Side-chain edits to a minibinder against a DUF1579 domain-containing protein

An isoleucine flanked by prolines marks one loop of the binding site on the target, a DUF1579 domain-containing protein from Myxococcia.

Target sequence: MADTPSASRILESDAGTWDVEVEVRPIPGAAPQKSSGVSVNRIVGGRWLVSDFKNETSGFEGHGVYGWDATKGKYTGVWVDAMRSFLAVAEGDYDDATATMTLAAEAQLPDRVLRWREVTERLDEDTRVYRSIFVLPDGGEFETMTATYRRRRG

Starting 70-residue minibinder: GEYEMNKKEKEELKEFVAELAEELGVDFDEELNPENLDIDDPDFPNKVYRVFKRMGFAGLETLLDFLASL

Predicted complex (target, then binder):
């Protein structure tokens, strides 16, 4: 099954070097913890977005790989980072009307599954706003992270 | 719609973090001593997070596991 032109175009639009401002809320009710970093995103084989992120404030490092799964008709991805021992997997859809990618993400812990949503809004060609919304077993949700990406020029 | 922990959940979190801190033998300032945390303190969530940060990456991953159990 061939990739659609729009899926390739969406992923390609995320390529480049991005300056990232991050706010993390690790516990319900905690104040945001601010930091900054750089994301270097590149396209592999014309279809895979490979993202390398480094938080310059804390030294945090993470890596993601994202693509279009034509069999499922969904975007898919994986994420690993230096703070966690688990592999995150994600899948979801891009909504053209809102310019928003929404991925449902999961990670397997020893005795339970973490679930969260990753929502990335494309405000314009050079700006992305990412939000991570944690999903609790009772259906409660809280936003754990916001990251604002600005494309580096130069 | 932001999630807020109720009193029982905060007590469970306090007990959890105190047990983990004792197991790991991590040294804390008096203000951040897990045994002294007050669940009615408006700053309780921030103080709990600071305690977990002092326990390192293992502590932070364990915090995620705790939150997933709520």
């Amino acid at each position: 099954m061939a990739d659609t032109p729009s899926a390739s175009r969406i992923l390609e639009s995320d390529a480049g070097t991005w300056d990232v401002e991050v706010e993390v809320r690790p516990i319900p009710g905690a104040a945001p913890q601010k930091s900054s970093g750089v994301s270097v995103n590149r396209i592999v084989g014309g279809r895979w977005l490979v993202s390398d992120f480094k938080n310059e404030t804390s030294g945090f490092e993470g890596h993601g790989v994202y693509g279009w799964d034509a069999t499922k008709g969904k975007y898919t991805g994986v994420w690993v980072d230096a703070m966690r021992s688990f592999l995150a997997v994600a899948e979801g859809d891009y909504d053209d009307a809102t310019a928003t990618m929404t991925l449902a993400a999961e990670a397997q812990l020893p005795d339970r599954v973490l679930r969260w949503r990753e929502v990335t809004e494309r405000l314009d060609e050079d700006t992305r706003v990412y939000r991570s919304i944690f999903v609790l077993p009772d259906g409660g949700e809280f936003e754990t992270m916001t990251a604002t990406y600005r494309r580096r020029r130069g | 719609g932001e999630y807020e922990m109720n009193k029982k959940e905060k007590e469970e979190l306090k007990e959890f973090v105190a047990e983990l801190a004792e197991e790991l033998g991590v040294d804390f300032d008096e203000e951040l001593n897990p045994e002294n945390l007050d669940i009615d303190d408006p700053d309780f969530p921030n103080k709990v997070y600071r305690v977990f940060k002092r326990m390192g990456f293992a502590g932070l991953e364990t915090l995620l596991d705790f939150l997933a159990s709520l």

The structures and binding effects described here are computed, and stand as plausible estimates rather than measurements.

At the start, the binder's second helix lies along the loop carrying that isoleucine, target I27. Its third helix also touches I27 and extends to target M83, S85, L109, R112 and L114. Each step edits the parent, meaning the best design so far.

Step 1. The V48D variant shows far poorer predicted binding. Binder V48, in the second helix, rests against target I27, whereas the aspartate variant cannot be placed reliably on the target. A charge probably fares badly against this hydrocarbon side chain, which offers nothing to replace lost water. V48 stays.

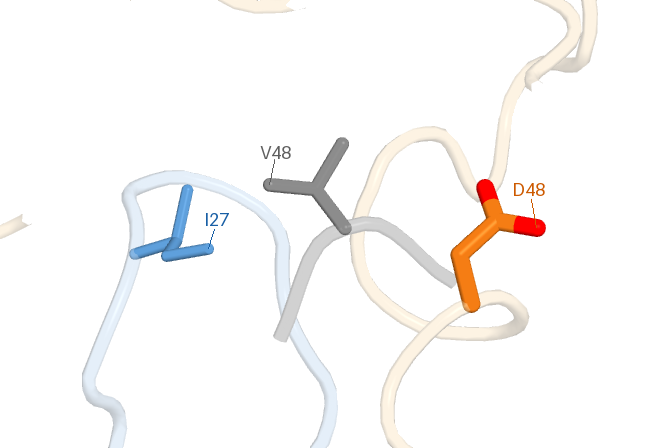
V48D beside target I27, with the variant laid onto the earlier design's pose, the old side chain in gray, the new one in orange and the target residue in blue. Here and below, any dashes link polar atoms that lie close in one sampled model; only those that persist from model to model count as bonds in the text.

Step 2. Against the target, the E61R variant is predicted to perform worse than the parent. Binder E61, in the third helix, hydrogen bonds to the side chain and backbone of target S85. With arginine the binding geometry becomes uncertain, plausibly because it cannot accept those bonds and brings positive charge near target R84. The edit is dropped.

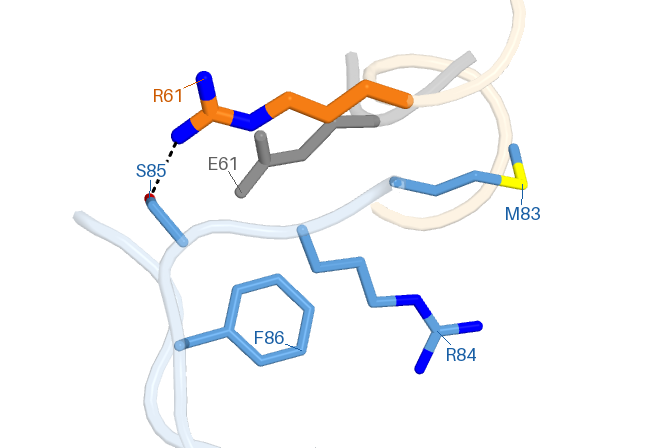
E61R with target M83, R84, S85 and F86.

Step 3. Grafting Y49E onto the parent loosens its modelled grip. Binder Y49, in the second helix, lies against target P26, I27 and Q33, and no dependable complex emerges with glutamate. An aromatic face likely suits the proline ring better than a flexible, charged side chain does. The tyrosine is kept.

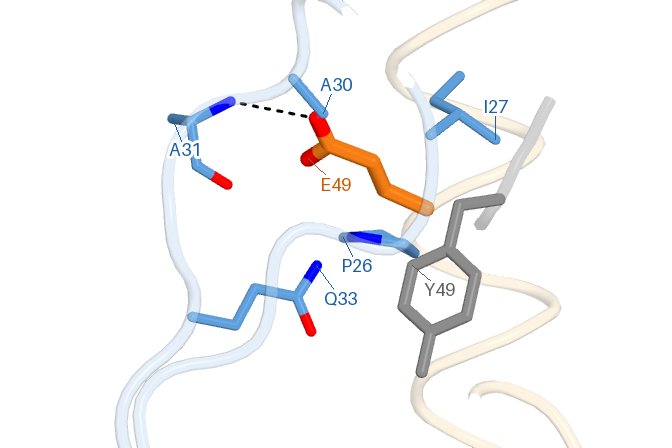
Y49E with target P26, I27, A30, A31 and Q33.

Step 4. The L64W variant's predicted grip is tighter than before. Binder L64, in the third helix, only grazes target R84, F86, L114 and F134. Tryptophan settles against target V24, F134 and T144 and hydrogen bonds to the backbone of R25 and P26, suggesting that its larger ring fills space leucine leaves open. Binder P45 and L67 gain contact with target I27, while binder Y3 loses its backbone hydrogen bond to target E141. This variant becomes the parent.

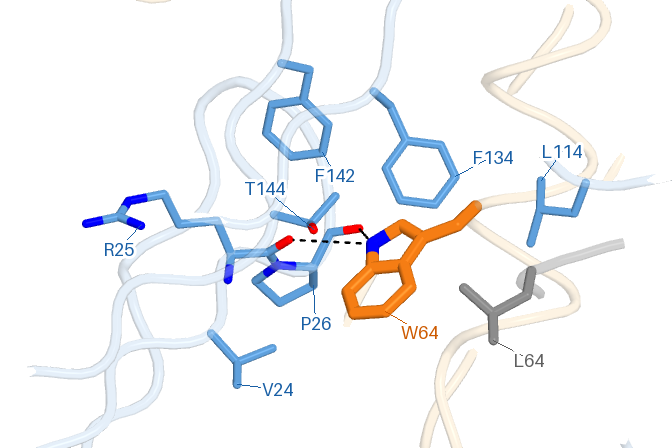
L64W with target V24, R25, P26, F134 and T144 among the residues drawn.

Step 5. For L63A, the direction of predicted binding is sharply downward. Binder L63, in the third helix, leans on target I27, and the alanine variant has no well-defined placement. A methyl group is probably too short to maintain that hydrophobic packing. L63 remains.

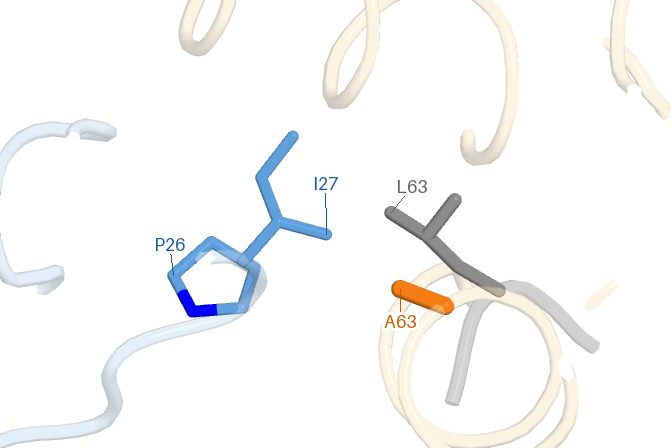
L63A with target P26 and I27.

Step 6. Per the model, binding after W64Y falls far below that of the parent. Binder W64 engages target V24, F134, T144 and the backbone of R25 and P26, but tyrosine leaves the complex uncertain. Since tryptophan also outperforms leucine, the size and shape of its indole seem to matter beyond aromaticity alone. W64 is retained.

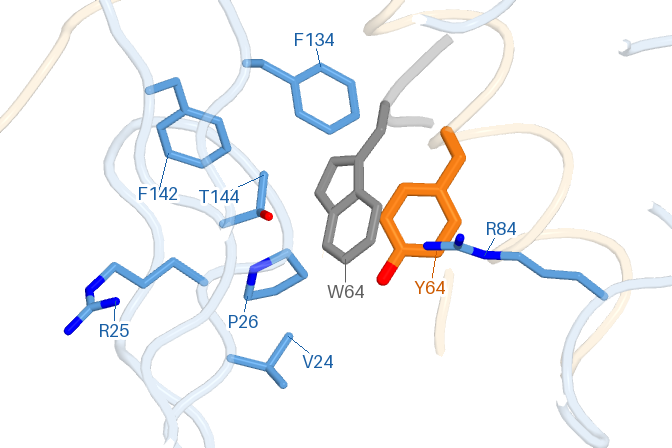
W64Y with target V24, R25, P26, F134 and T144 among the residues drawn.

Step 7. The E9F variant shows much poorer computed binding. Binder E9, in the first helix, sits near the like charge of target D138. Phenylalanine removes that repulsion but finds no lasting contact. Binder W64 also loses target V24 and its bond to P26, and binder L67 loses target P28. A large hydrophobe may be ill suited to this polar spot, and the edit is discarded.

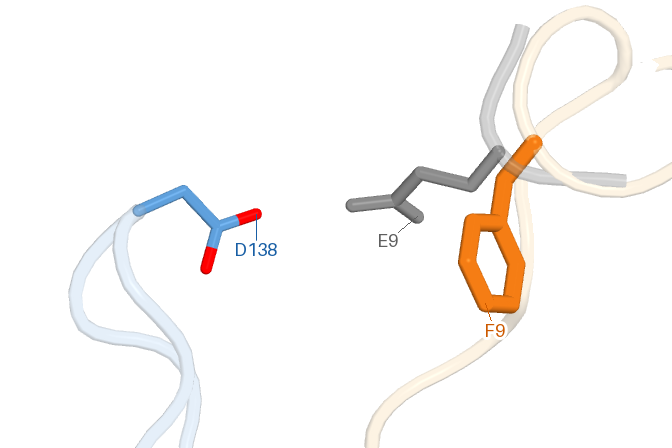
E9F with target D138.

Step 8. Against the target, T62L is predicted to perform about on par with the parent. Neither threonine nor leucine at this third-helix position holds a persistent target contact, which may explain the indifference. The parent keeps T62.

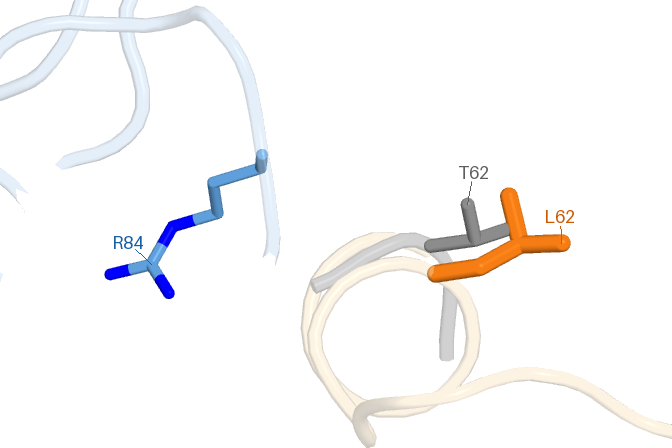
T62L with target R84.

Step 9. Grafting G59L and S69I together onto the parent loosens its predicted grip. Binder G59, in a loop, brushes target M83, while leucine makes no stable contact. Binder S69, in the third helix, skims target P137, and isoleucine only skims R112 and P137. Binder W64 loses target V24 and its bond to P26, and binder L67 loses target I27. The cost cannot be assigned to either edit alone, and neither is kept.

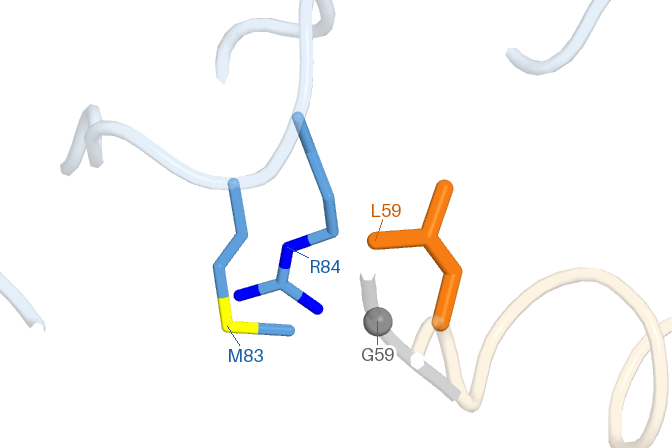
G59L with target M83 and R84.

Step 10. The E61V variant's modelled grip is far looser than before. In this parent, binder E61 lies against target R84 and forms a salt bridge with it. Valine yields no trustworthy arrangement. Together with E61R, this suggests that the position favors an acidic side chain near target R84. E61 stays.

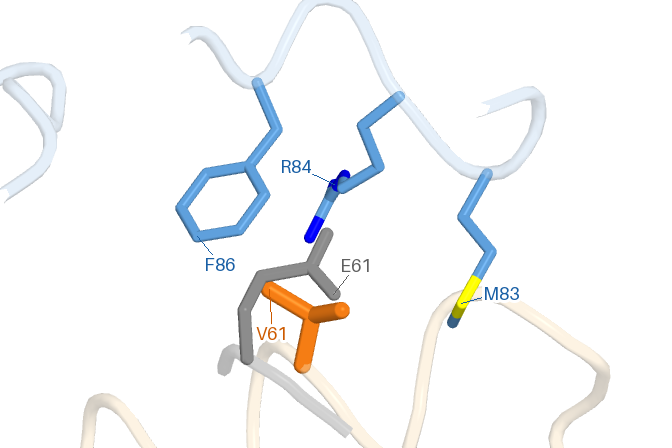
E61V with target M83, R84 and F86.

Step 11. For Y49E, now made in the parent carrying W64, predicted binding heads steeply downward. Binder Y49 covers target P26 and Q33, and glutamate again leaves the placement unresolved. The tryptophan apparently cannot make up for losing this ring, so Y49 remains.

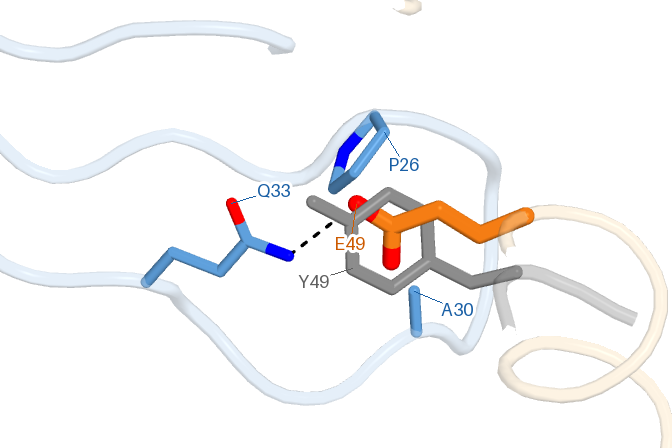
Y49E with target P26, A30 and Q33.

Step 12. Per the model, binding after L70R drops far below the parent's. Binder L70, the last residue, makes only glancing contact with target P137, yet the arginine variant cannot be positioned with confidence. Charge may be unwelcome beside target L136 and P137, though so light a contact hardly explains so large a loss. L70 is kept.

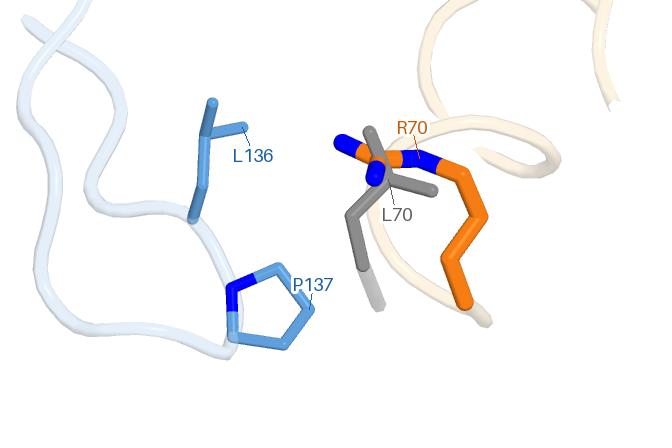
L70R with target L136 and P137.

Step 13. The S69W variant shows better predicted binding. Binder S69 grazes target P137 and tryptophan merely grazes R112, but the binder shifts on the target. Binder Y49 gains a hydrogen bond to target Q33, binder F52 meets target I27, and binder L60 trades target P26 for target F60. Binder P45 and L63 leave target I27. The gain probably comes from this repositioning, since the tryptophan's own contact does not account for it. This variant becomes the parent.

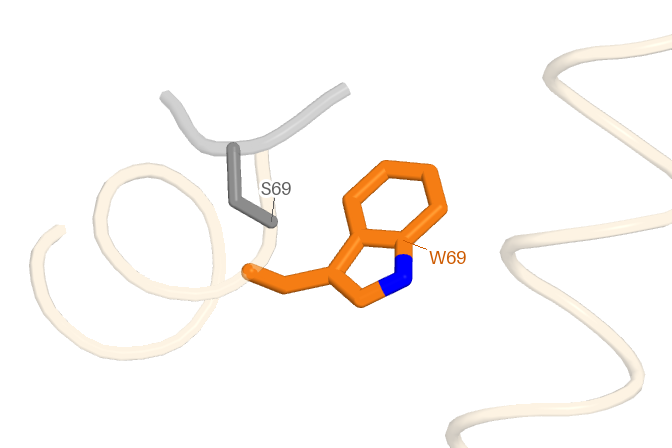
S69W with the old binder laid onto the new pose and no target residue close enough to be drawn.

Step 14. Against the target, the variant with E9Q and A68E is predicted to perform better than the parent. Binder Q9 replaces a like-charge pairing with a hydrogen bond to target D138, which phenylalanine could not offer. Binder A68, in the third helix, scarcely reaches target L109 and R112. Glutamate lies against target R84 and L109, forms a salt bridge with R84 and makes a backbone hydrogen bond to R112. Binder Y3 gains target D138 and E141, binder L70 packs against target P137, and binder N46 loses target A30. Both edits plausibly improve the charge match, but their shares cannot be separated. Both carry forward.

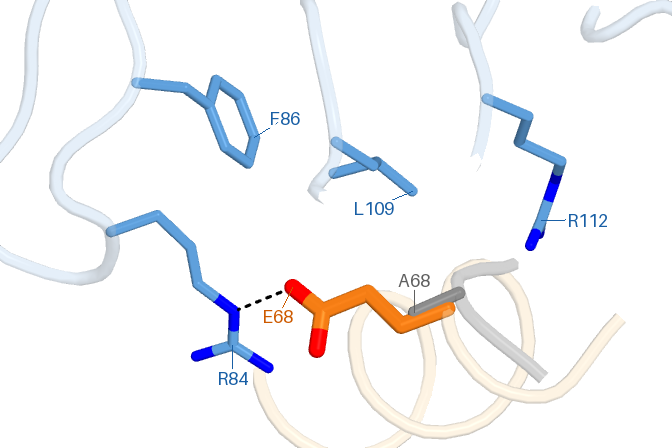
A68E with target R84, F86, L109 and R112.

Step 15. Grafting G59A onto the parent leaves its computed grip essentially unchanged. Binder G59 now lightly touches target V24, P26 and Q33, and alanine rests on Q33. Binder L13 gains contact with target I27 as binder F52 loses it, so the changes may offset each other. G59 stays.

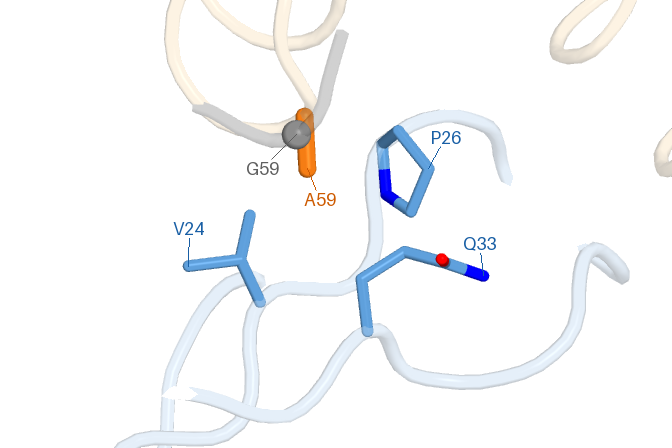
G59A with target V24, P26 and Q33.

Step 16. The L67F variant's predicted grip is much looser than before. Binder L67, in the third helix, sits on target F134 and makes a backbone hydrogen bond to R112. Phenylalanine instead meets target P26, I27, P28, L136 and F142. Binder N46 regains target A30, but binder D65 loses its salt bridge to target R84 and binder F66 loses target F142. Despite its broad contact, the ring appears to unseat the helix. L67 is retained.

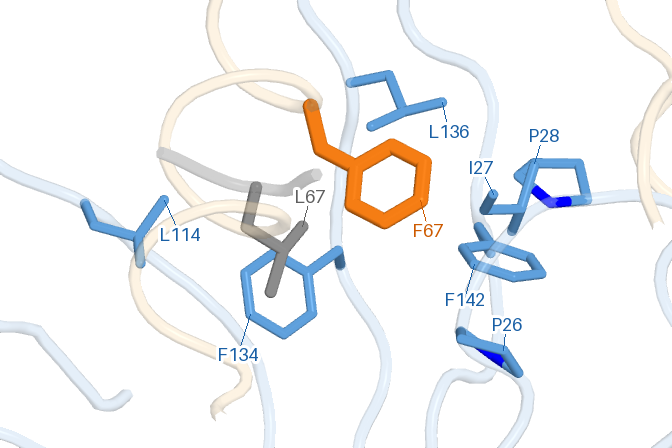
L67F with target P26, I27, P28, L114, F134, L136 and F142.

Step 17. For G1M, expected binding turns sharply downward. Neither residue at the binder's N-terminus stays in touch with the target. Binder E68 loses its backbone hydrogen bond to target R112 and binder N46 regains target A30, but these changes do not explain the size of the drop. The edit is discarded.

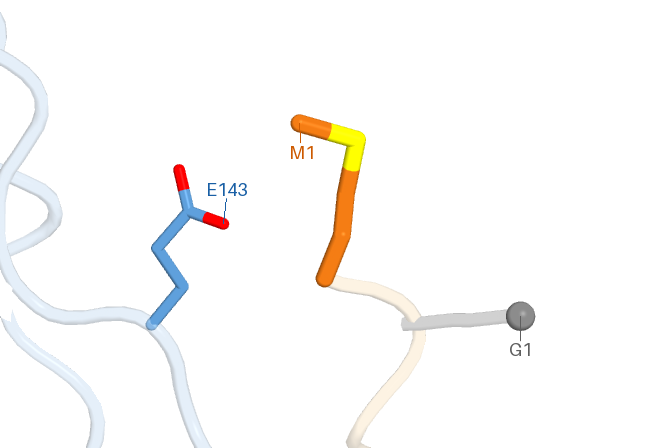
G1M with target E143, the old binder laid onto the new pose.

Step 18. Per the model, binding after L60Y and F66W together moves far below the parent's. In the third helix, binder L60 nestles against target V24, F60 and M83, whereas tyrosine reaches M145 instead. Binder F66 covers target P28 and F142, while tryptophan covers P28 and L136. Binder Y3 loses target E141, and binder L70 loses target L136. Either larger ring, or both, may fit poorly, and neither is kept.

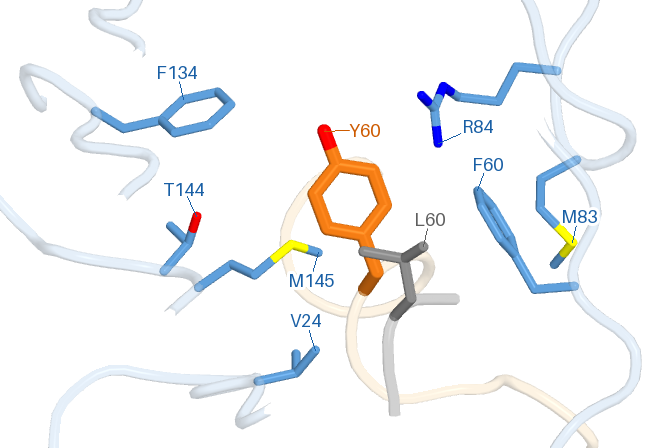
L60Y with target V24, F60, M83 and M145 among the residues drawn.

The best design overall is that of step 14, which carries E9Q, L64W, A68E and S69W. It has a confidently modelled interface and is predicted to bind far better than the start.

Final sequence: GEYEMNKKQKEELKEFVAELAEELGVDFDEELNPENLDIDDPDFPNKVYRVFKRMGFAGLETLWDFLEWL

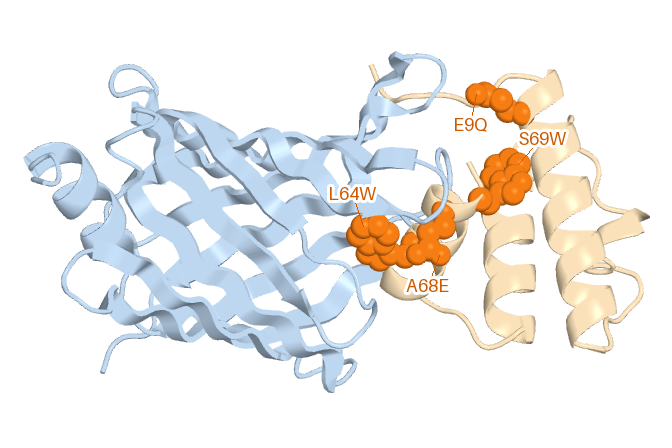
The whole final complex, with the target in pale blue, the binder in pale orange and the side chains that differ from the start as orange spheres.

The predictions favor a binder that covers the target's P26, I27 and P28 with nonpolar and aromatic side chains. Binder V48 and F52 meet the isoleucine, while binder Y49, Y3 and F66 lie against the prolines. Along the third helix, the favored side chains are leucines at 60, 63 and 67, which between them cover target V24, F60, M83, F134 and F142, and tryptophan at 64, which in the final complex rests on target R84, F86, L114 and F134. Tryptophan is also favored at binder 69, apparently through its effect on the pose, as is leucine at 70. The preferred polar pattern places acidic binder residues 65 and 68 by target R84, keeps glutamate at 61, and sets a neutral hydrogen-bonding residue at binder 9 by target D138, although the edits at 9 and 68 are supported only as a pair.

The predictions disfavor acidic residues at binder 48 and 49, arginine at 61 or 70, valine at 61, smaller side chains at 63 or 64, phenylalanine at 9 or 67, and methionine at 1. They also disfavor the paired enlargements at 59 and 69 and at 60 and 66. Added bulk seems most useful where it fills open space or reseats the binder, and costly where it displaces packing and salt bridges already in place.